# Substitutions in a minibinder against an OmpA-like domain

The target was an OmpA-like domain-containing protein from Burkholderiaceae, possibly a single domain of it: MLMLLAGCQNTPPKHGLTAAQITALKQAGFHETDEGWEFGINDKVLFETDKFELQPAAQDVITRVASTLLKVGISTVRVYGYTDSTGSDAHNELLSEQRAKAVADELVVAGMARNGLTPIGAGKSHPVADNGTAEGRAQNRRVAIVISTH

The starting design was a helical minibinder of 67 residues: SSASSAAEKRAFKRGLQELFSEFRRLDDELGLSDEAADRLFLSMLREFKKQFGEEIFEKYFGGDDDD

Here is the predicted structure of the unmutated complex.
């Protein structure tokens, strides 16, 4: 019986996330991290190359994420834009910040309050895949919606 | 948030998008190293900031007080 609750034992709620909230986040595609919970979306789903206006199809994904957050009462998130490790660092940081802003703006359109959203251009930090391969670089070019459990 | 403020925001975003597109075109055309690409982009960004002013740039780029 105890081992059936291993996920709950391994991830104790530190700051008020209930088991129901965690279940809903997992079902929506959020993954647990050291700082909380994260939903990642590849840039090519969200944007055309070097653009920061959301593609129409991306709006559905972001609306679904916003609906999940609102349903479970989560109103504070950070939105990080990430790049791969190539090219101009200054260009990449600025583009990623504008992309994070566009996602945050769409979360507001979907009903989230602006003052709960913090868009951040994080540049090439926190790679999730190998920057030495094209496939890895494509995975690193992403936006992450992050719930902090601090 | 007046109609004038909304028009200002749209003009800023259009200009920034044009900056990114022009930078990509030049970087591709010239085959720049990462370091040369960074110097080029920073130079172009300085000119963009002069056109809009530092105050407007921070208002709409920083993401802190959008309508």
């Amino acid at each position: 019986m105890l081992m059936l609750l291993a996920g709950c034992q391994n991830t104790p709620p530190k700051h008020g996330l209930t088991a129901a909230q965690i279940t809903a986040l997992k079902q929506a595609g959020f993954h647990e991290t050291d700082e909380g919970w994260e939903f990642g979306i590849n840039d090519k789903v969200l944007f055309e190359t070097d653009k920061f206006e959301l593609q129409p199809a991306a709006q559905d994904v972001i609306t679904r994420v916003a609906s999940t957050l609102l349903k479970v009462g989560i109103s504070t998130v950070r939105v990080y834009g990430y790049t791969d490790s190539t090219g101009s660092d200054a260009h990449n940081e600025l583009l990623s910040e504008q992309r994070a802003k566009a996602v945050a703006d769409e979360l507001v359109v979907a009903g989230m309050a602006r003052n709960g959203l913090t868009p951040i251009g994080a540049g090439k930090s926190h790679p999730v895949a190998d920057n030495g391969t094209a496939e890895g670089r494509a995975q690193n070019r992403r936006v992450a919606i992050v719930i902090s459990t601090h | 948030s007046s109609a004038s403020s909304a028009a200002e925001k749209r003009a800023f975003k259009r200009g920034l998008q044009e900056l990114f597109s022009e930078f990509r075109r030049l970087d591709d055309e010239l085959g720049l190293s990462d370091e040369a690409a960074d110097r080029l982009f920073l130079s172009m960004l300085r000119e963009f900031k002069k056109q809009f002013g530092e105050e407007i740039f921070e208002k709409y780029f920083g993401g802190d007080d959008d309508d």

The site combined a target loop carrying Asp50, Lys51 and Phe52, a second loop from Ser85 to Ser88, and the helix that followed. That helix offered Ala90, His91, Leu94 and Leu95 for packing, then turned polar at Glu97, Gln98, Lys101 and Asp105.

All effects on binding described here, like the structures themselves, were computed by a structure prediction model and not measured in a laboratory. Each variant was built on and compared with the baseline, the best design up to that point.

## Arg24→Tyr

Arg24, in the binder's first helix, formed a salt bridge with target Asp50. With tyrosine there, computed binding went down, and the baseline stayed. The ring lay against target Thr49 and Asp50, but that packing probably could not make up for the lost charge pair.

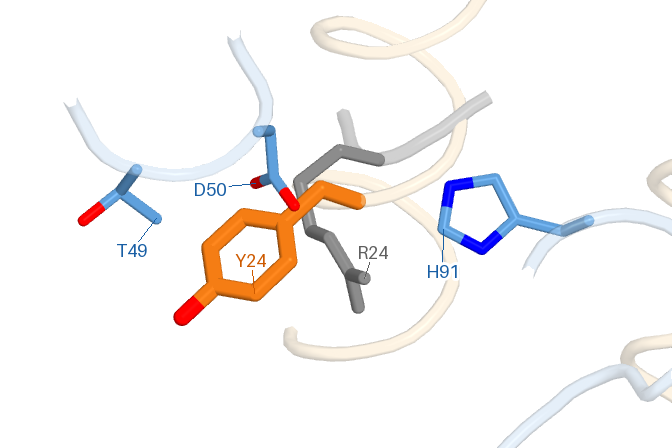
Arg24→Tyr near target Thr49, Asp50 and His91, with the old side chain gray, the new one orange and target residues blue. These views use one predicted model apiece and draw its polar contacts as dashes; the text counts only contacts that most of the models share.

## Leu16→His

Leu16, also in the first helix, rested against target Phe52 and Gln98. The modelled interface deteriorated sharply with histidine, so leucine remained. This variant could not be placed reliably on the target, though a polar ring was plausibly a poor replacement for a hydrophobic side chain beside Phe52.

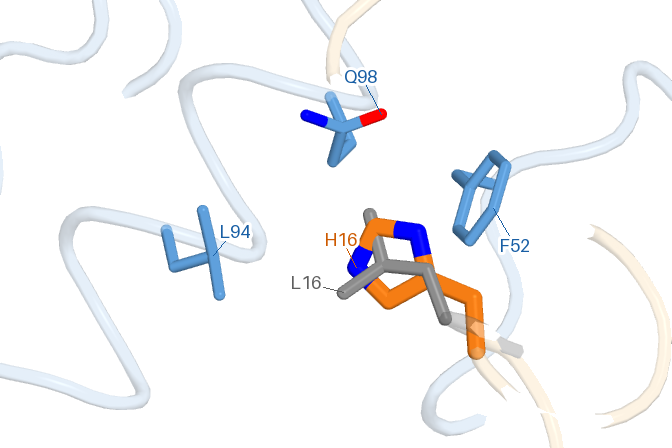
Leu16→His with target Phe52, Leu94 and Gln98.

## Lys13→Leu

A turn earlier in the binder, Lys13 paired with the negative charge of target Asp105. Leucine left computed binding about level and was not adopted. It touched target Phe52 instead, suggesting either that the salt bridge mattered little or that the new packing offset its loss.

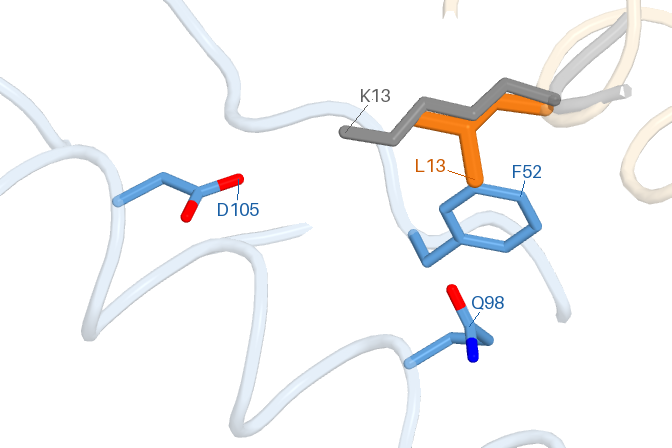
Lys13→Leu with target Phe52, Gln98 and Asp105.

## Arg24→Asp + Met44→Phe

This variant reversed the charge of Arg24, the partner of target Asp50, and replaced Met44, a second-helix residue with no consistent target contact. Computed binding fell, and both substitutions were dropped. No dependable bound structure emerged. Repulsion between the new aspartate and Asp50 was a reasonable suspect, but the effect of binder Phe44 could not be separated out.

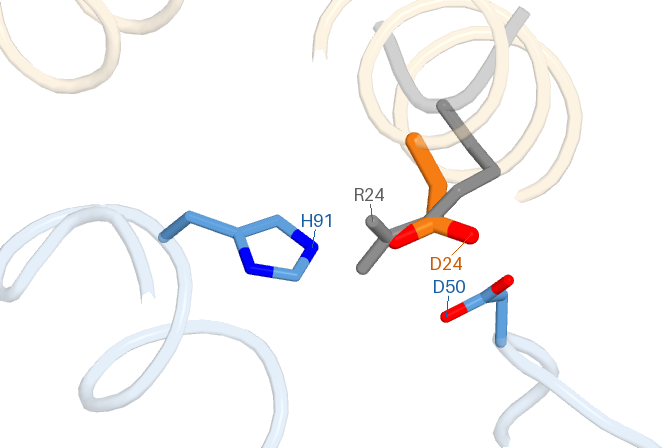
Arg24→Asp with target Asp50 and His91.

## Ala36→Glu + Gly62→Arg

Ala36, in the binder's second helix, had no lasting contact with the target, while Gly62, in the third, grazed target Glu97. The modelled interface improved, and the pair entered the baseline.

Glu36 still had no regular partner, and Arg62 only brushed target Lys101, so the contacts did not explain the gain. Replacing a flexible glycine may have steadied the helix, although neither substitution was tested alone.

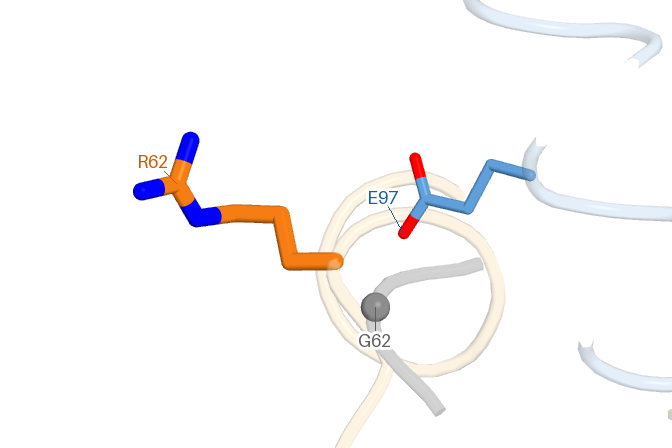
Gly62→Arg with target Glu97.

## Asp34→Asn

Asp34, in the binder's second helix, sat against target Gly87 and hydrogen-bonded to its backbone. Asparagine made no appreciable difference to computed binding, so aspartate stayed. The amide preserved both interactions, which suggested that the charge was dispensable. Elsewhere, the backbone of binder Phe61 gained a hydrogen bond to target Gln98.

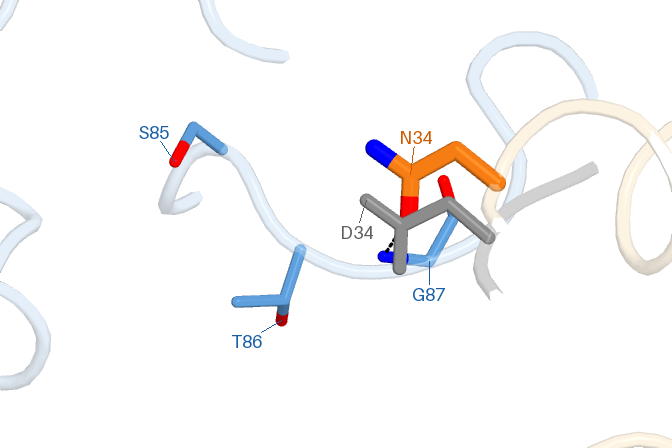
Asp34→Asn with target Ser85, Thr86 and Gly87.

## Phe23→Ser

The first-helix residue Phe23 leaned on target Ser88 and His91. When it became serine, computed binding went up substantially, and the substitution was carried forward.

Ser23 itself hardly reached His91, but binder Arg24 now packed against that histidine and hydrogen-bonded to it. Removing the bulky ring probably let its neighbor settle into a better position. The gain came even though binder Lys13 now lay near another positive charge, target Lys101.

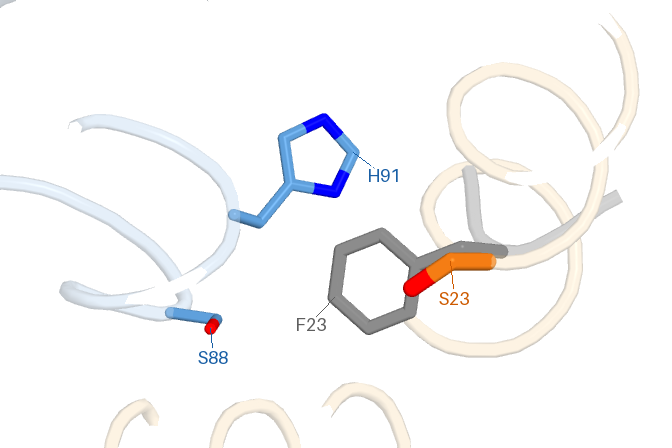
Phe23→Ser with target Ser88 and His91.

## Phe20→Thr + Phe61→Gln

Binder Phe20, in the first helix, nestled among target Phe52, His91, Leu94, Leu95 and Gln98. Phe61, in the third, lay against target Leu94, Glu97 and Gln98, with a hydrogen bond from its backbone to Gln98. Making both polar caused the modelled interface to deteriorate severely, and the baseline stood.

Thr20 hydrogen-bonded to the target's Asp50 backbone and to His91, but kept only His91 among its packing partners. Gln61 still touched target Leu94 and made hydrogen bonds with Glu97 and Lys101, while binder Arg24 lost its bonds to target His91 and Asn92. The new polar contacts apparently could not replace a buried ring at position 20, though either substitution may have contributed.

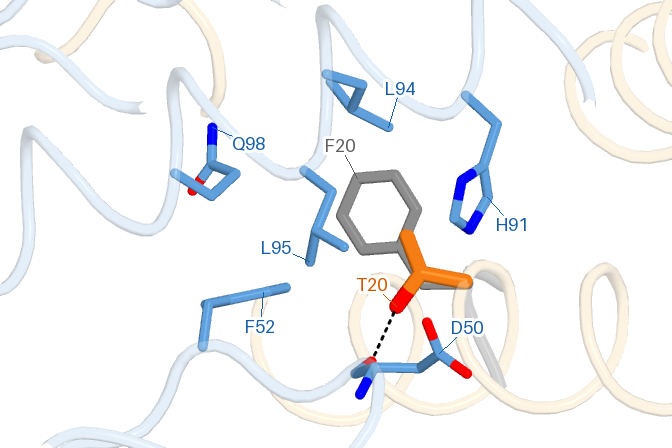
Phe20→Thr with target Asp50, Phe52, His91, Leu94, Leu95 and Gln98.

## Phe20→His + Phe61→Tyr

The same phenylalanines, which shared target Leu94 and Gln98 as partners, were next exchanged for more polar rings. Computed binding dropped steeply, and neither substitution was kept.

His20 touched target Asp50 and Leu94 and bonded to the Asp50 backbone, abandoning the rest of the old pocket. Tyr61 stayed on Leu94 but no longer packed against target Glu97 or Gln98, and binder Arg24 again lost its hydrogen bonds to His91 and Asn92. Position 20 seemed to need hydrophobic character as well as a ring, with the caveat that it was never changed alone.

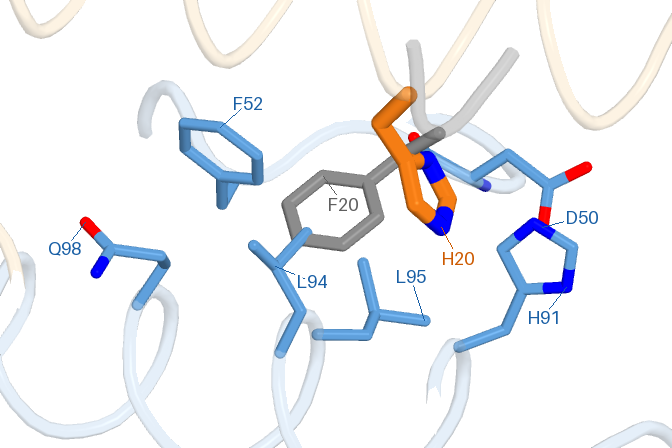
Phe20→His with target Asp50, Phe52, His91, Leu94, Leu95 and Gln98.

## Ala37→Leu

In the binder's second helix, Ala37 met target Ser88. Leucine made the modelled interface deteriorate markedly and was discarded. It reached target Gly87 as well as Ser88, yet binder Phe20 lost touch with target Gln98, and Arg24 with target His91. The extra bulk likely acted as a wedge, disturbing more valuable contacts nearby.

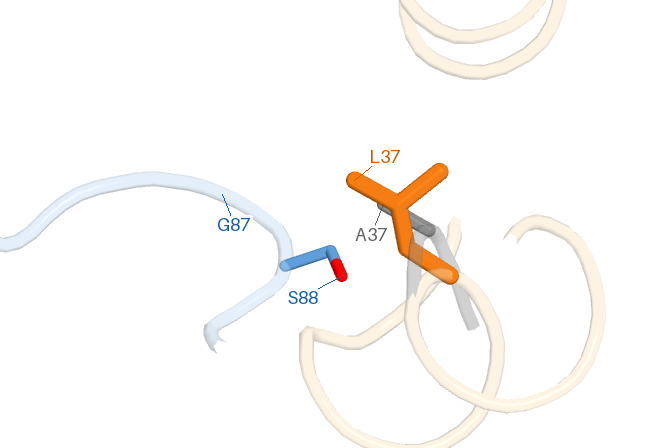
Ala37→Leu with target Gly87 and Ser88.

## Lys13→His + Ala37→Ser

In this baseline, binder Lys13 lay on target Phe52, hydrogen-bonded to Gln98 and sat close to Lys101, while binder Ala37 touched target Ser88. With histidine and serine in their places, computed binding went down, leaving the baseline as it was.

His13 kept the Phe52 contact without the hydrogen bond, and Ser37 remained against Ser88. Binder Phe20 and Phe61 came away from target Gln98 and Glu97, respectively. A small shift in fit may have been responsible, but it could not be assigned to either substitution.

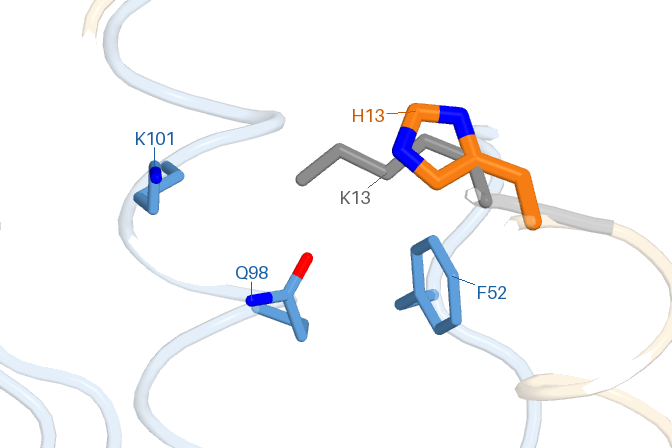
Lys13→His with target Phe52, Gln98 and Lys101.

## Phe61→Ala

Binder Phe61, whose ring covered target Leu94, Glu97 and Gln98, was trimmed to alanine. The modelled interface improved, making this the new baseline.

Ala61 retained the hydrogen bond from its backbone to Gln98. Binder Phe57 now packed against target Leu94, as binder Phe41 and Leu45 left it, and binder Lys13 no longer crowded target Lys101. The smaller residue probably allowed a favorable repacking. Since this ring proved dispensable, the result also pointed toward Phe20 as the costlier loss in the earlier pairs.

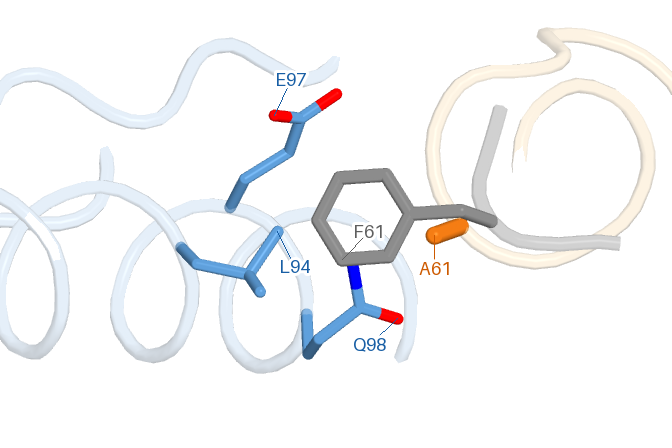
Phe61→Ala with target Leu94, Glu97 and Gln98.

## Leu16→Val + Arg62→Asp

Binder Leu16 still contacted target Phe52 and Gln98, and Arg62 by now formed a salt bridge with target Glu97. Shortening the first and reversing the charge of the second sent computed binding far down. Both substitutions were set aside.

Val16 reached only Phe52, and Asp62 placed a negative charge beside Glu97. Binder Phe20 and Ala61 also lost their hold on target Gln98, as did Phe57 on target Leu94. Reduced packing and charge repulsion were both plausible causes.

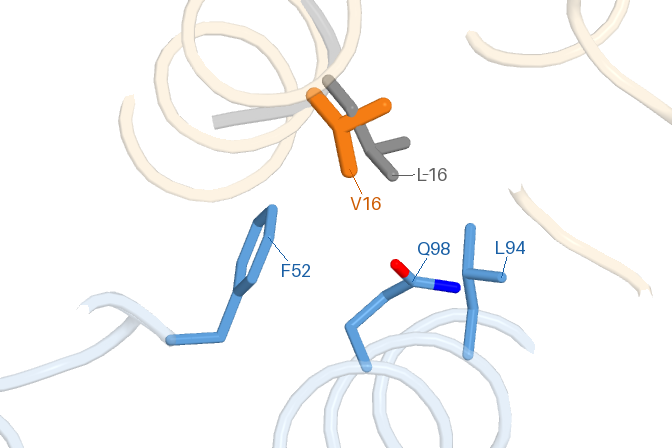
Leu16→Val with target Phe52, Leu94 and Gln98.

## Arg62→Ser + Asp65→Tyr

Here Arg62, the partner of target Glu97, changed together with Asp65, a residue in the binder's tail that skimmed target Arg114. The modelled interface was about as good as before, and the baseline was retained.

Tyr65 spread across target Lys101, Ala104, Arg114, Leu117 and Pro119, hydrogen-bonding to Asp105 and Arg114. Meanwhile, Ser62 gave up the salt bridge, and binder Gly63 lost its backbone bond to Lys101. Gains and losses may have cancelled, or contacts from a flexible tail may have been worth little.

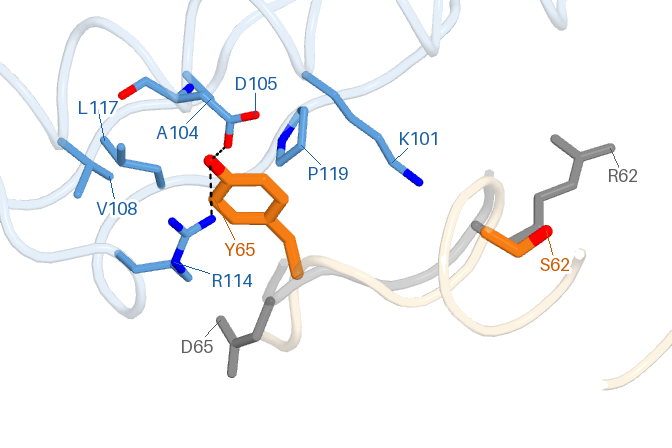
Asp65→Tyr + Arg62→Ser, with the old binder overlaid on the new pose, near target Lys101, Ala104, Asp105, Val108, Arg114, Leu117 and Pro119.

## Leu16→Lys

Binder Leu16, against target Phe52 and Gln98, was changed to lysine. Computed binding went down heavily, and leucine kept its place.

Lysine touched both partners and even added a hydrogen bond to Gln98. However, binder Gln17 lost its bond to the Phe52 backbone, Arg62 its salt bridge with target Glu97, and Gly63 its bond to target Lys101. Accommodating a charge in this hydrophobic spot probably disturbed the wider interface.

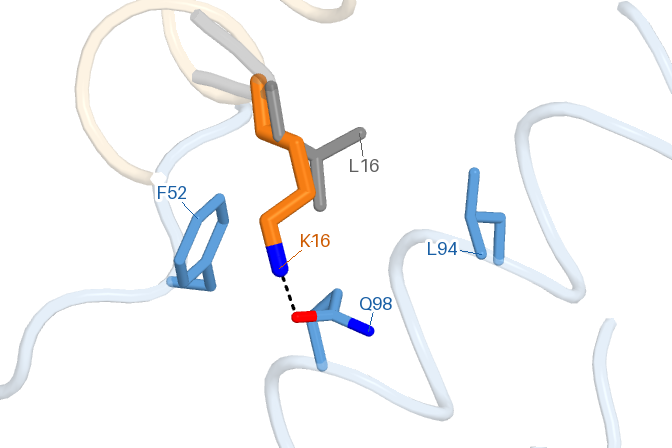
Leu16→Lys with target Phe52, Leu94 and Gln98.

## Gly63→Gln

Just past the binder's third helix, Gly63 used its backbone to hydrogen-bond with target Lys101. Computed binding was essentially unchanged with glutamine, which was not taken up. The same bond persisted, presumably because it required no particular side chain.

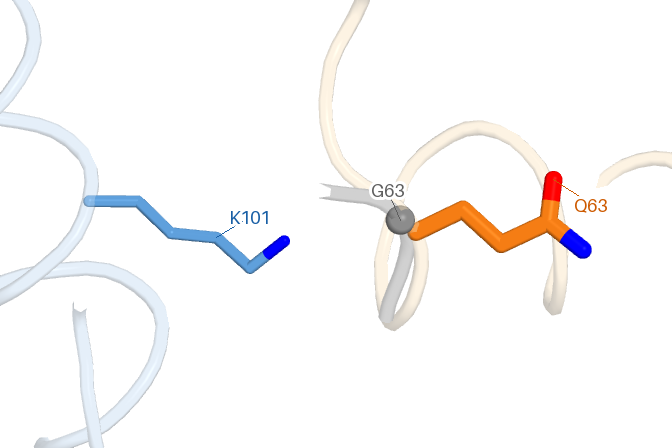
Gly63→Gln with target Lys101.

## Phe23→Ser + Ala36→Glu + Phe61→Ala + Gly62→Arg

The best design overall was the baseline established by Phe61→Ala, which carried these four substitutions. Its modelled interface was greatly improved over the start and was predicted with confidence.

Its sequence was: SSASSAAEKRAFKRGLQELFSESRRLDDELGLSDEEADRLFLSMLREFKKQFGEEIFEKYARGDDDD

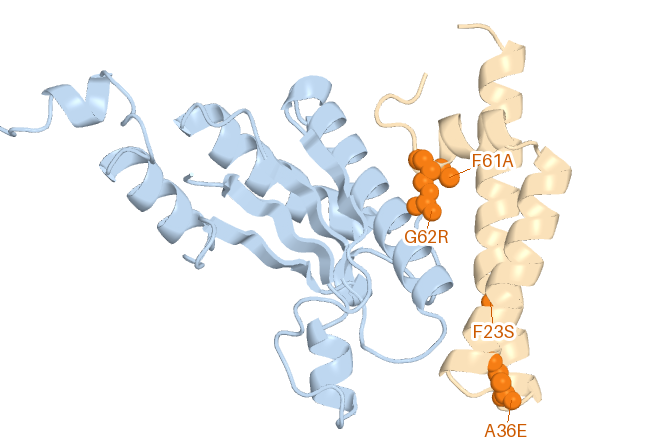
The final complex, with the target pale blue, the binder pale orange and side chains that differ from the start as orange spheres.

## What this target wants from a binder

The predictions favored a hydrophobic center on the binder's first helix, with leucine at 16 against target Phe52 and Gln98, and phenylalanine at 20 between Phe52 and the target helix. Arginine at 24 complemented it by pairing with target Asp50 and hydrogen-bonding to His91 and Asn92.

Several binder residues supported that center but were never varied. Gln17 bonded to the backbone of target Asp50 and Phe52, Asp38 engaged target Ser88 through Ala90, Phe41 and Leu42 covered target Ala90, and Phe57 met target Leu94. At the edges, aspartate and asparagine served about equally at binder position 34, and leucine was tolerated at 13. Arg62 paired with target Glu97, though its individual value remained unresolved.

Small side chains were favored at binder positions 23, 37 and 61, apparently because they left room for other residues to fit. The predictions argued against polar or charged residues at 16 and probably 20, loss of the arginine at 24, and bulk at 37. Less certainly, they also disfavored acidic residues facing target Asp50 or Glu97.